Researcher: The target is a putative beta-lactamase-inhibitor-like, PepSY-like domain protein from Fulvivirgaceae. What is its site like?

Modeller: It spans strands rich in aspartate and glutamate, neighbouring loops and a largely nonpolar helix. All structures and binding outcomes here are computed predictions, not measurements.

Researcher: The target sequence is MTFTSSNSTNMKKLLSLIIAISAITVVNGQDIAQSEVPSVILNNFKLNFEKATDVDWEIKGEEYKVEFEINHEDHDVWFDKKGNVLKHKQDLSLSNLPTNIKQKIETDFKSYKIDDIDKIEIAGKTTFEVELESNAGDKVVVFSSDGKVENQK

The starting design, an 88-residue minibinder, is RRLSRRERRQLRQLRRQGRQDIVRFAQRLRRQLARKQAQAVQQYRAAGGRISLQALRQELQHLRARAARKLFRFVRATRRFIRAQIAQ

The two are predicted to dock like this:
């Protein structure tokens, strides 16, 4: 296993150390207790997501992730260490998908069934990532809030 | 269309990594679920009768259902990522 063309005895020693470190981090997991969450992050979370239940925290590098549920919808929110929201992802129920997007799907994706909907907010911009299923195959379509298709896969 | 030997090897590695990620995530969910269930039982015991046994059973079922949803979503996302890599 090498992703570089360089080969050396030192590379083998470094690879062994990287594997050992990776195994340690995997075994320890990424969960953290709420008491370990910086107060600026916890205060922002409590202020903006008062109805959250079933709350789990995770740390990954310099970012904190919280997972929670509100009204049967799953939420993921990522914070930087200063307490700014980097990303908010919401597993959106179909009834909460904006009507303009539903109509766009009915018009332009008639043969597809909606499997999953994520509402994603990054830097004040909201998009809706919709997973569509058909007999011919699946696709993921990203809609802007005004209903325009920004991307599809 | 046809994949080279190198490309087939890379695909096998990608699928193996995906399975490992799913197992790892499931183990994490199992640990989270165990802690949440223990907390629910502890709260029931501490309530001195204010929480019914049926309410406890409902909370335990809710915790399991949410964990299952998280796992299902993770598995689908992992498979979708792998399919996208194959299409490239």
């Amino acid at each position: 296993m090498t992703f570089t063309s360089s080969n050396s005895t030192n590379m083998k020693k470094l690879l062994s150390l990287i594997i050992a470190i990776s195994a340690i981090t995997v075994v320890n997991g990424q969960d953290i207790a709420q008491s370990e969450v910086p107060s600026v992050i916890l205060n922002n979370f409590k202020l903006n997501f008062e109805k959250a239940t079933d709350v789990d925290w995770e740390i990954k590098g310099e970012e904190y992730k919280v997972e929670f549920e509100i009204n049967h919808e799953d939420h993921d929110v990522w914070f930087d260490k200063k307490g700014n929201v980097l990303k908010h992802k919401q597993d959106l129920s179909l009834s909460n998908l904006p009507t303009n997007i539903k109509q766009k799907i009915e018009t332009d994706f008639k043969s597809y069934k909606i499997d999953d909907i994520d509402k994603i907010e990054i830097a004040g911009k909201t998009t809706f990532e919709v997973e569509l299923e058909s007999n011919a195959g699946d696709k993921v379509v990203v809609f802007s809030s005004d209903g325009k298709v920004e991307n599809q896969k | 269309r046809r994949l080279s030997r190198r490309e087939r090897r890379q695909l096998r590695q990608l699928r193996r990594q995906g399975r490992q990620d799913i197992v790892r995530f499931a183990q994490r969910l199992r640990r989270q679920l165990a802690r949440k269930q223990a907390q629910a039982v502890q709260q029931y015991r501490a309530a001195g009768g204010r929480i019914s046994l049926q309410a406890l059973r409902q909370e335990l079922q809710h915790l399991r259902a949410r964990a299952a949803r998280k796992l299902f979503r993770f598995v689908r996302a992992t498979r979708r990522f792998i399919r996208a890599q194959i299409a490239q």

The first candidate combines R35H+R76Y, in the binder's first and second helices respectively. What happens?

Modeller: Predicted affinity falls sharply. In the parent, Arg35 forms a salt bridge with the target's Asp31, and Arg76 with its Glu131. The candidate has no reliable pose. Losing positive charge against acidic partners is a plausible cause, but the mutations can't be judged separately.

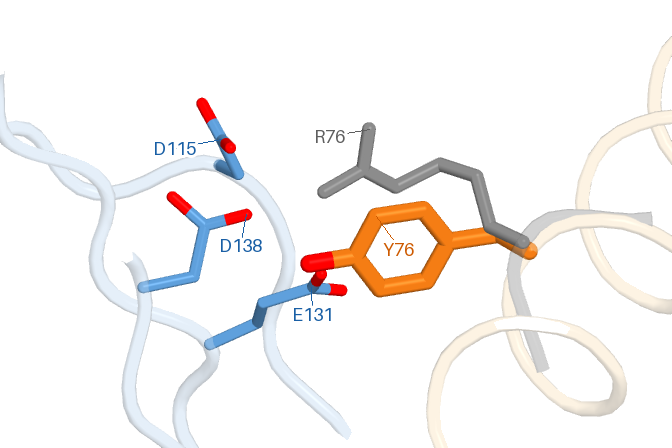
R76Y near the target's Asp115, Glu131 and Asp138, with the old side chain gray, the new one orange and target residues blue. Only one of the repeated predictions is pictured each time, with dashes for its possible hydrogen bonds; the text goes by what most predictions agree on, which may be fewer bonds.

Researcher: What about R76S alone?

Modeller: It is a poorer predicted binder, with an uncertain placement. Serine is short and neutral, so it cannot replace arginine's salt bridge to the target's Glu131. That suggests the charge matters here.

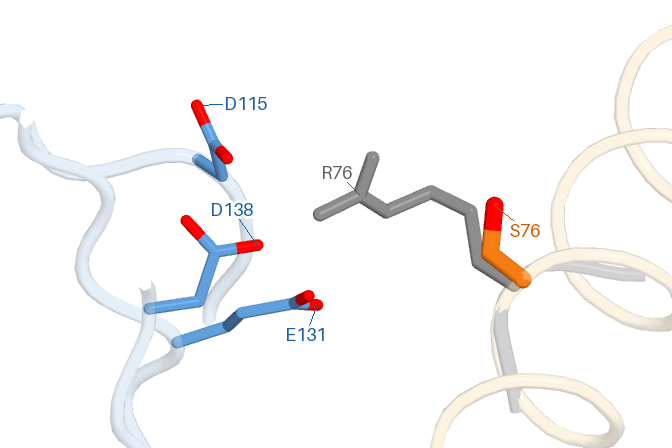
R76S beside the target's Asp115, Glu131 and Asp138.

Researcher: And R35S+R76E?

Modeller: The modelled interaction gets much weaker, and no dependable pose emerges. Serine gives up the charge that paired with the target's Asp31, while glutamate would probably repel its Glu131. Either could contribute.

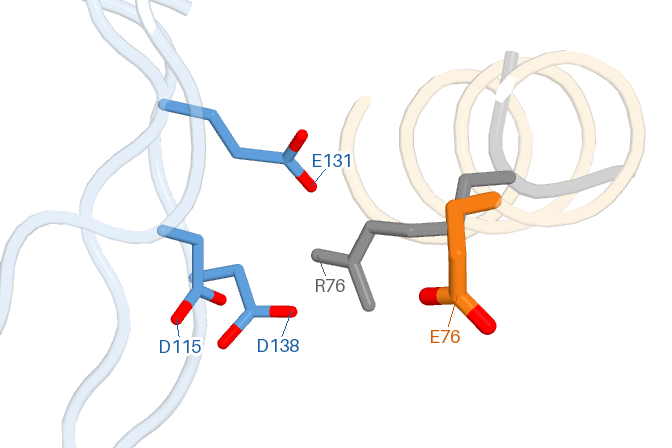
R76E with target residues Asp115, Glu131 and Asp138.

Researcher: How does R24Q, in the first helix, fare?

Modeller: Predicted affinity is about level. Arg24 has no stable partner, whereas glutamine hydrogen-bonds to the target's Asn28. The pose shifts, and the binder's Arg28 gains a salt bridge to the target's Glu67. These additions bring no clear benefit, so the parent stays.

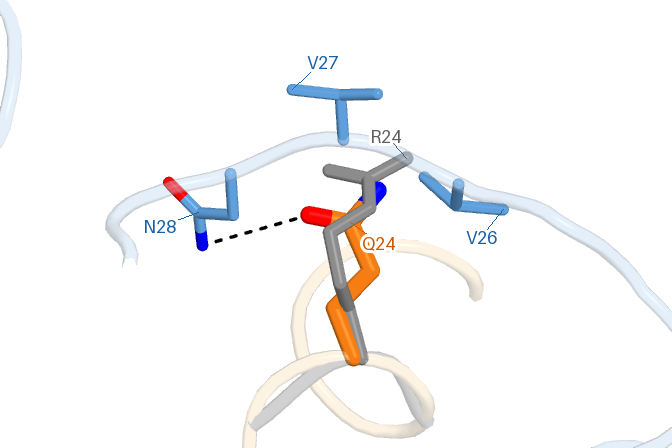
R24Q near the target's Val26, Val27 and Asn28.

Researcher: What does R80N do, late in the second helix?

Modeller: It is expected to make little difference. Arg80 pairs with the target's Glu131 and rests against its Val140; asparagine hardly reaches either. The binder repositions and its Arg76 packs against Glu131, perhaps compensating. The mutation isn't kept.

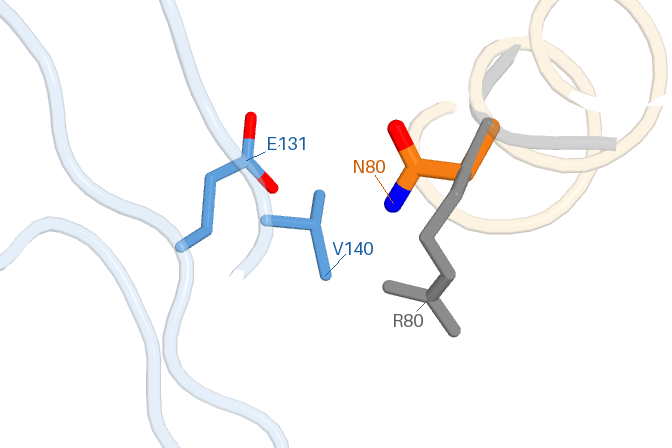
R80N alongside the target's Glu131 and Val140.

Researcher: What about K36E+H62W, one in each helix?

Modeller: That pair is expected to hurt badly. The parent's Lys36 forms a salt bridge with the target's Asp56, and its His62 hydrogen-bonds to the target's Glu69. Charge reversal and a bulky ring could each disrupt these, but the candidate's pose is too uncertain to tell.

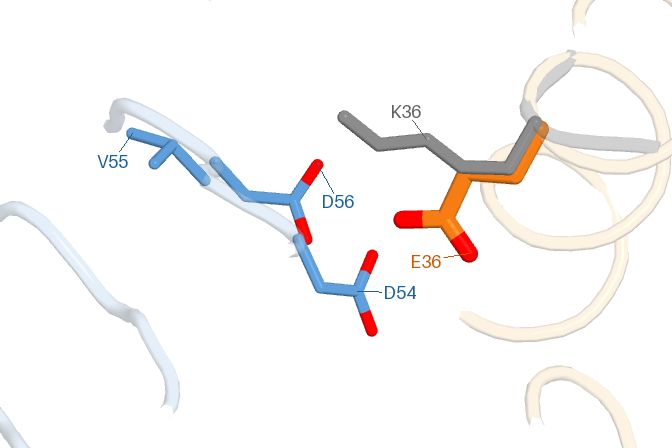
K36E facing the target's Asp54, Val55 and Asp56.

Researcher: And K36E by itself?

Modeller: Predicted affinity again falls steeply, without a trustworthy pose. Glutamate replaces lysine's attraction to the target's Asp56 with likely repulsion, and the target's Asp54 is also close. This mutation suffices for a large loss, leaving the effect of H62W unknown.

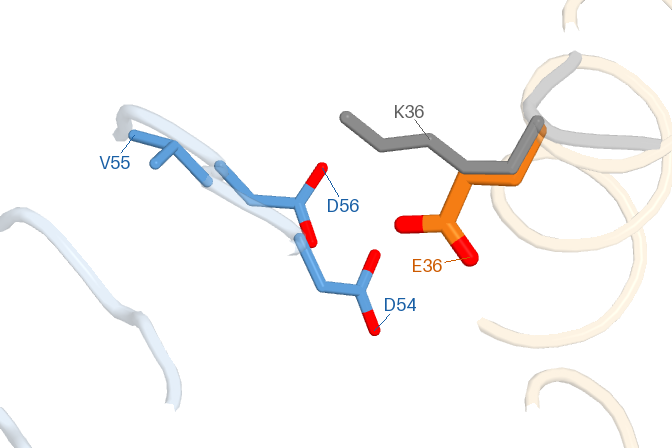
K36E shown with target residues Asp54, Val55 and Asp56.

Researcher: What happens with K36H?

Modeller: Predicted affinity rises, and this becomes the parent. Histidine trades lysine's salt bridge for a hydrogen bond to the target's Asp56, and packs against both Asp54 and Asp56. A compact polar ring seems to fit here without needing a full positive charge.

The pose also moves. The binder's Arg35 now pairs with the target's Asp56, and its Arg69 with Asp91. Meanwhile, its Gln32 loses a hydrogen bond to the target's Asp31, its Arg66 leaves Asp54, and its Glu59 comes close to that aspartate. The gain may reflect the whole rearrangement.

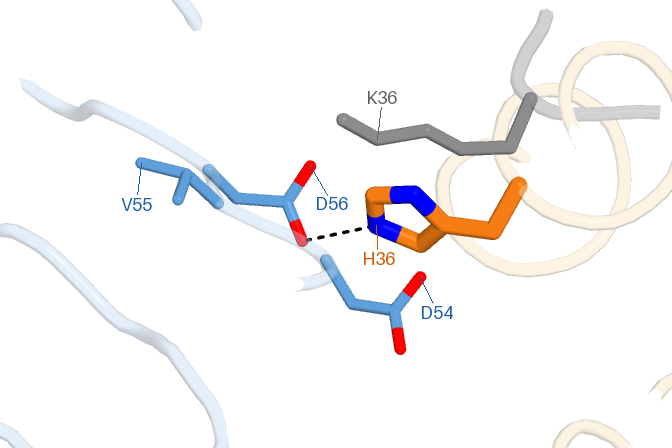
K36H next to the target's Asp54, Val55 and Asp56.

Researcher: On that parent, what about R24F+R80Y?

Modeller: The modelled interaction gets weaker. Arg24 only grazes the target's Val26 and Val27, and phenylalanine finds no lasting contact. Tyrosine lies against the target's Val140, as Arg80 does. The pose shifts, but these contacts don't explain the decline, and the parent stands.

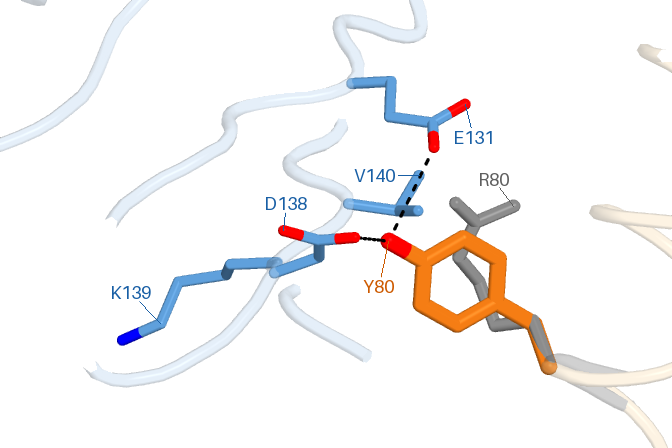
R80Y among the target's Glu131, Asp138, Lys139 and Val140.

Researcher: And R69F+F74L, both in the second helix?

Modeller: This is a far poorer predicted binder, with no convincing placement. Arg69 bridges to the target's Asp74 and Asp91, which phenylalanine cannot do. The binder's Phe74 has no steady target contact in this parent. I suspect the lost charge, though the leucine could also matter.

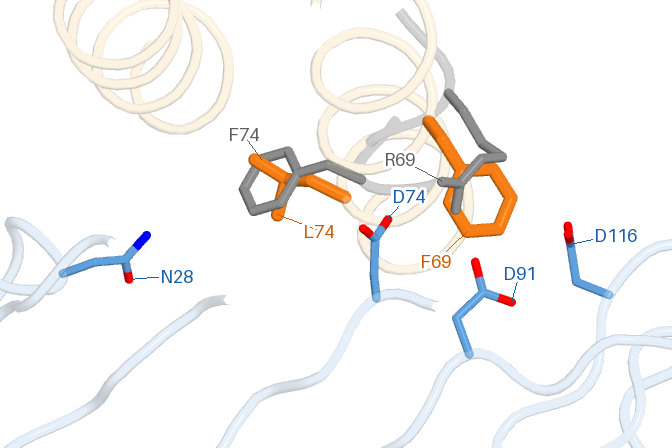
R69F+F74L with the target's Asn28, Asp74, Asp91 and Asp116.

Researcher: What does E59D+R66D do in the same helix?

Modeller: Predicted affinity falls a long way, and the pose is unresolved. Position 59 stays negative near the target's Asp54. Arg66 packs against the target's Glu69 and pairs with its Asp74, so aspartate there would probably be repelled. The reversal is the likelier cause, but isn't isolated.

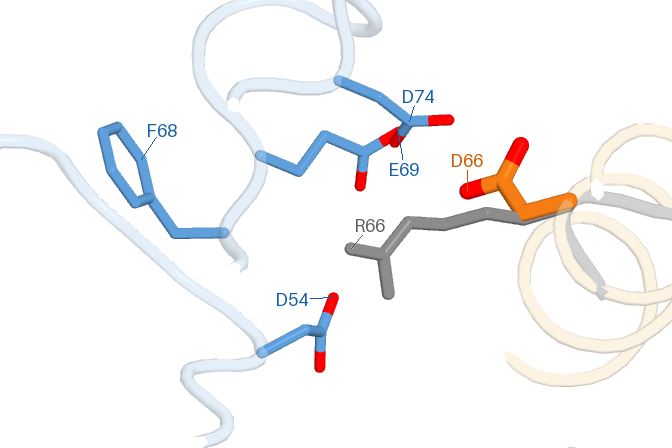
R66D near the target's Asp54, Phe68, Glu69 and Asp74.

Researcher: What about R73K, also in that helix?

Modeller: The modelled interaction is essentially unchanged. In a shifted pose, lysine keeps arginine's salt bridges to the target's Asp91, Asp116 and Asp118, losing the one to Glu131. Either positive side chain appears to suit this acidic pocket. The parent retains arginine.

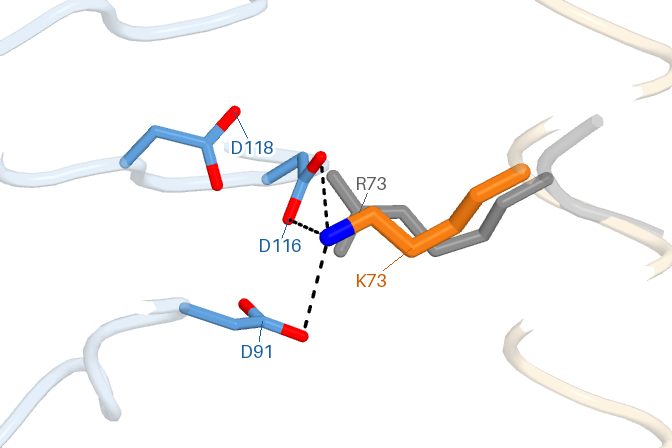
R73K beside the target's Asp91, Asp116 and Asp118.

Researcher: And D21N+R76K, one in each helix?

Modeller: Together they are expected to help, and both carry forward. Asp21 only brushes the target's Val26, while asparagine donates a hydrogen bond to the backbone of the target's Ile24. Lys76 preserves arginine's salt bridges to the target's Asp115, Asp116 and Glu131.

As the pose adjusts, the binder's Arg6 settles against the target's Leu14, and its Glu7 against Lys13 and Leu17. A neutral amide may sit more comfortably than a carboxylate beside that nonpolar helix, but neither mutation can take the credit alone.

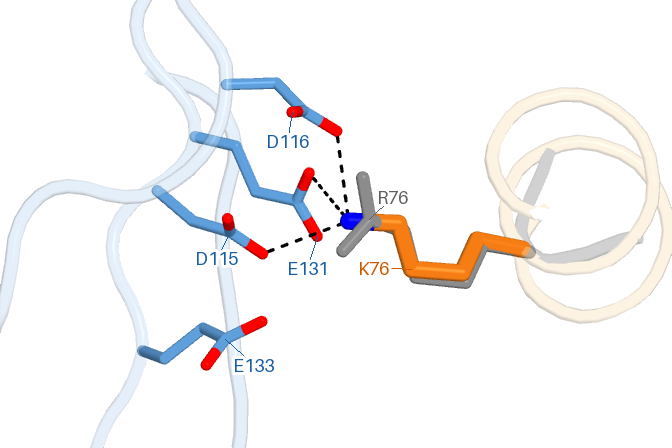
R76K with the target's Asp115, Asp116, Glu131 and Glu133.

Researcher: How does E59R fare?

Modeller: The modelled interaction gets stronger, making this the new parent. Glu59 sits near the target's like-charged Asp54, and arginine forms a salt bridge with it instead. Turning repulsion into attraction apparently outweighs the salt bridges that the binder's Arg80 and Arg83 lose with the target's Asp138.

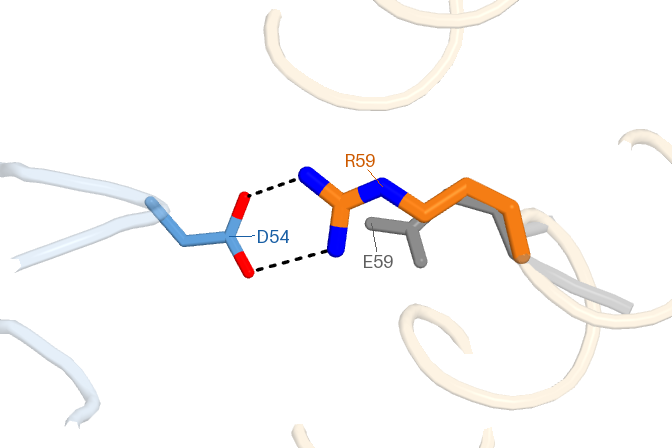
E59R opposite the target's Asp54.

Researcher: What does R24Q do on this parent?

Modeller: Predicted affinity holds roughly steady. Arg24 scarcely meets the target's Asn28, whereas glutamine hydrogen-bonds to it, as does the backbone of the binder's Asn21. The binder's Arg80 and Arg83 also regain the target's Asp138. Extra contacts again bring no clear advantage, and the mutation isn't adopted.

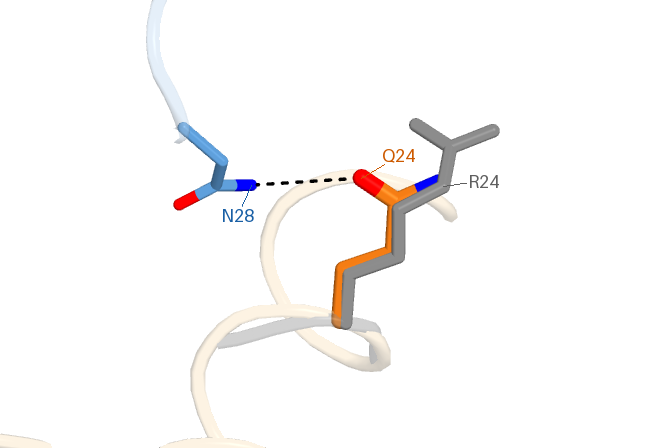
R24Q next to the target's Asn28.

Researcher: And Q13Y+H36N, both in the first helix?

Modeller: The candidate is a poorer predicted binder, so the parent remains. Tyrosine packs against the target's Ile21, as Gln13 does. Asn36 keeps histidine's hydrogen bond to the target's Asp56 and its contact with Asp54, but no longer packs against Asp56.

Elsewhere, the binder's Gln17 loses the target's Ile24, while its Leu63 gains Asp54 and its Arg83 gains Asp138. The lost packing may be responsible, though either mutation could be behind the decline.

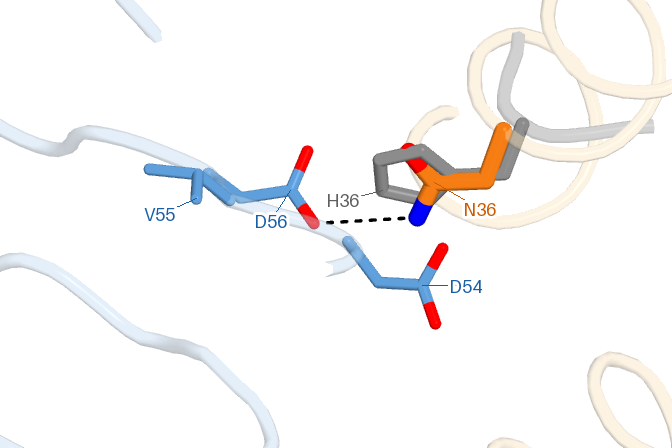
H36N beside the target's Asp54, Val55 and Asp56.

Researcher: Which design is best overall?

Modeller: The one carrying D21N+K36H+E59R+R76K. It is a far better predicted binder than the starting design, with a confidently modelled interface. Its sequence is RRLSRRERRQLRQLRRQGRQNIVRFAQRLRRQLARHQAQAVQQYRAAGGRISLQALRQRLQHLRARAARKLFRFVKATRRFIRAQIAQ

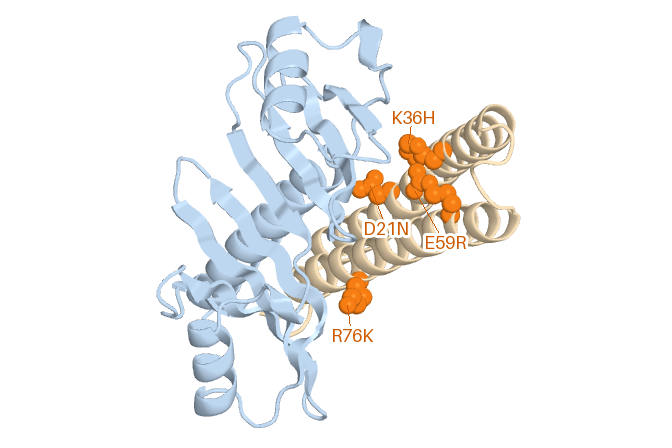
The whole final complex, with the target pale blue, the binder pale orange and side chains that differ from the start as orange spheres.

Researcher: So what does this target want from a binder?

Modeller: The predictions favor positive side chains facing its acidic surface. On the binder's second helix, Arg59 meets the target's Asp54, Arg66 and Arg69 meet Asp74, and Lys70 meets Glu67. Positions 73 and 76 accept arginine or lysine against the cluster around the target's Asp116. On the first helix, Arg28 and Arg31 pair with the target's Asp31, and Arg35 with Asp56.

They also favor histidine at binder position 36, which both packs and hydrogen-bonds, and possibly a neutral amide at 21. The binder's Leu11, Leu14, Phe81 and Ile82 cover the target's nonpolar helix, though no candidate tests them. Positions 24 and 80 tolerate amides without predicted gain.

The predictions argue against acidic residues facing the target's carboxylates, most clearly at binder position 36, and against removing the positive charge at 76. Losing it at 35, 66 or 69 also looks risky, although that evidence comes only from paired mutations.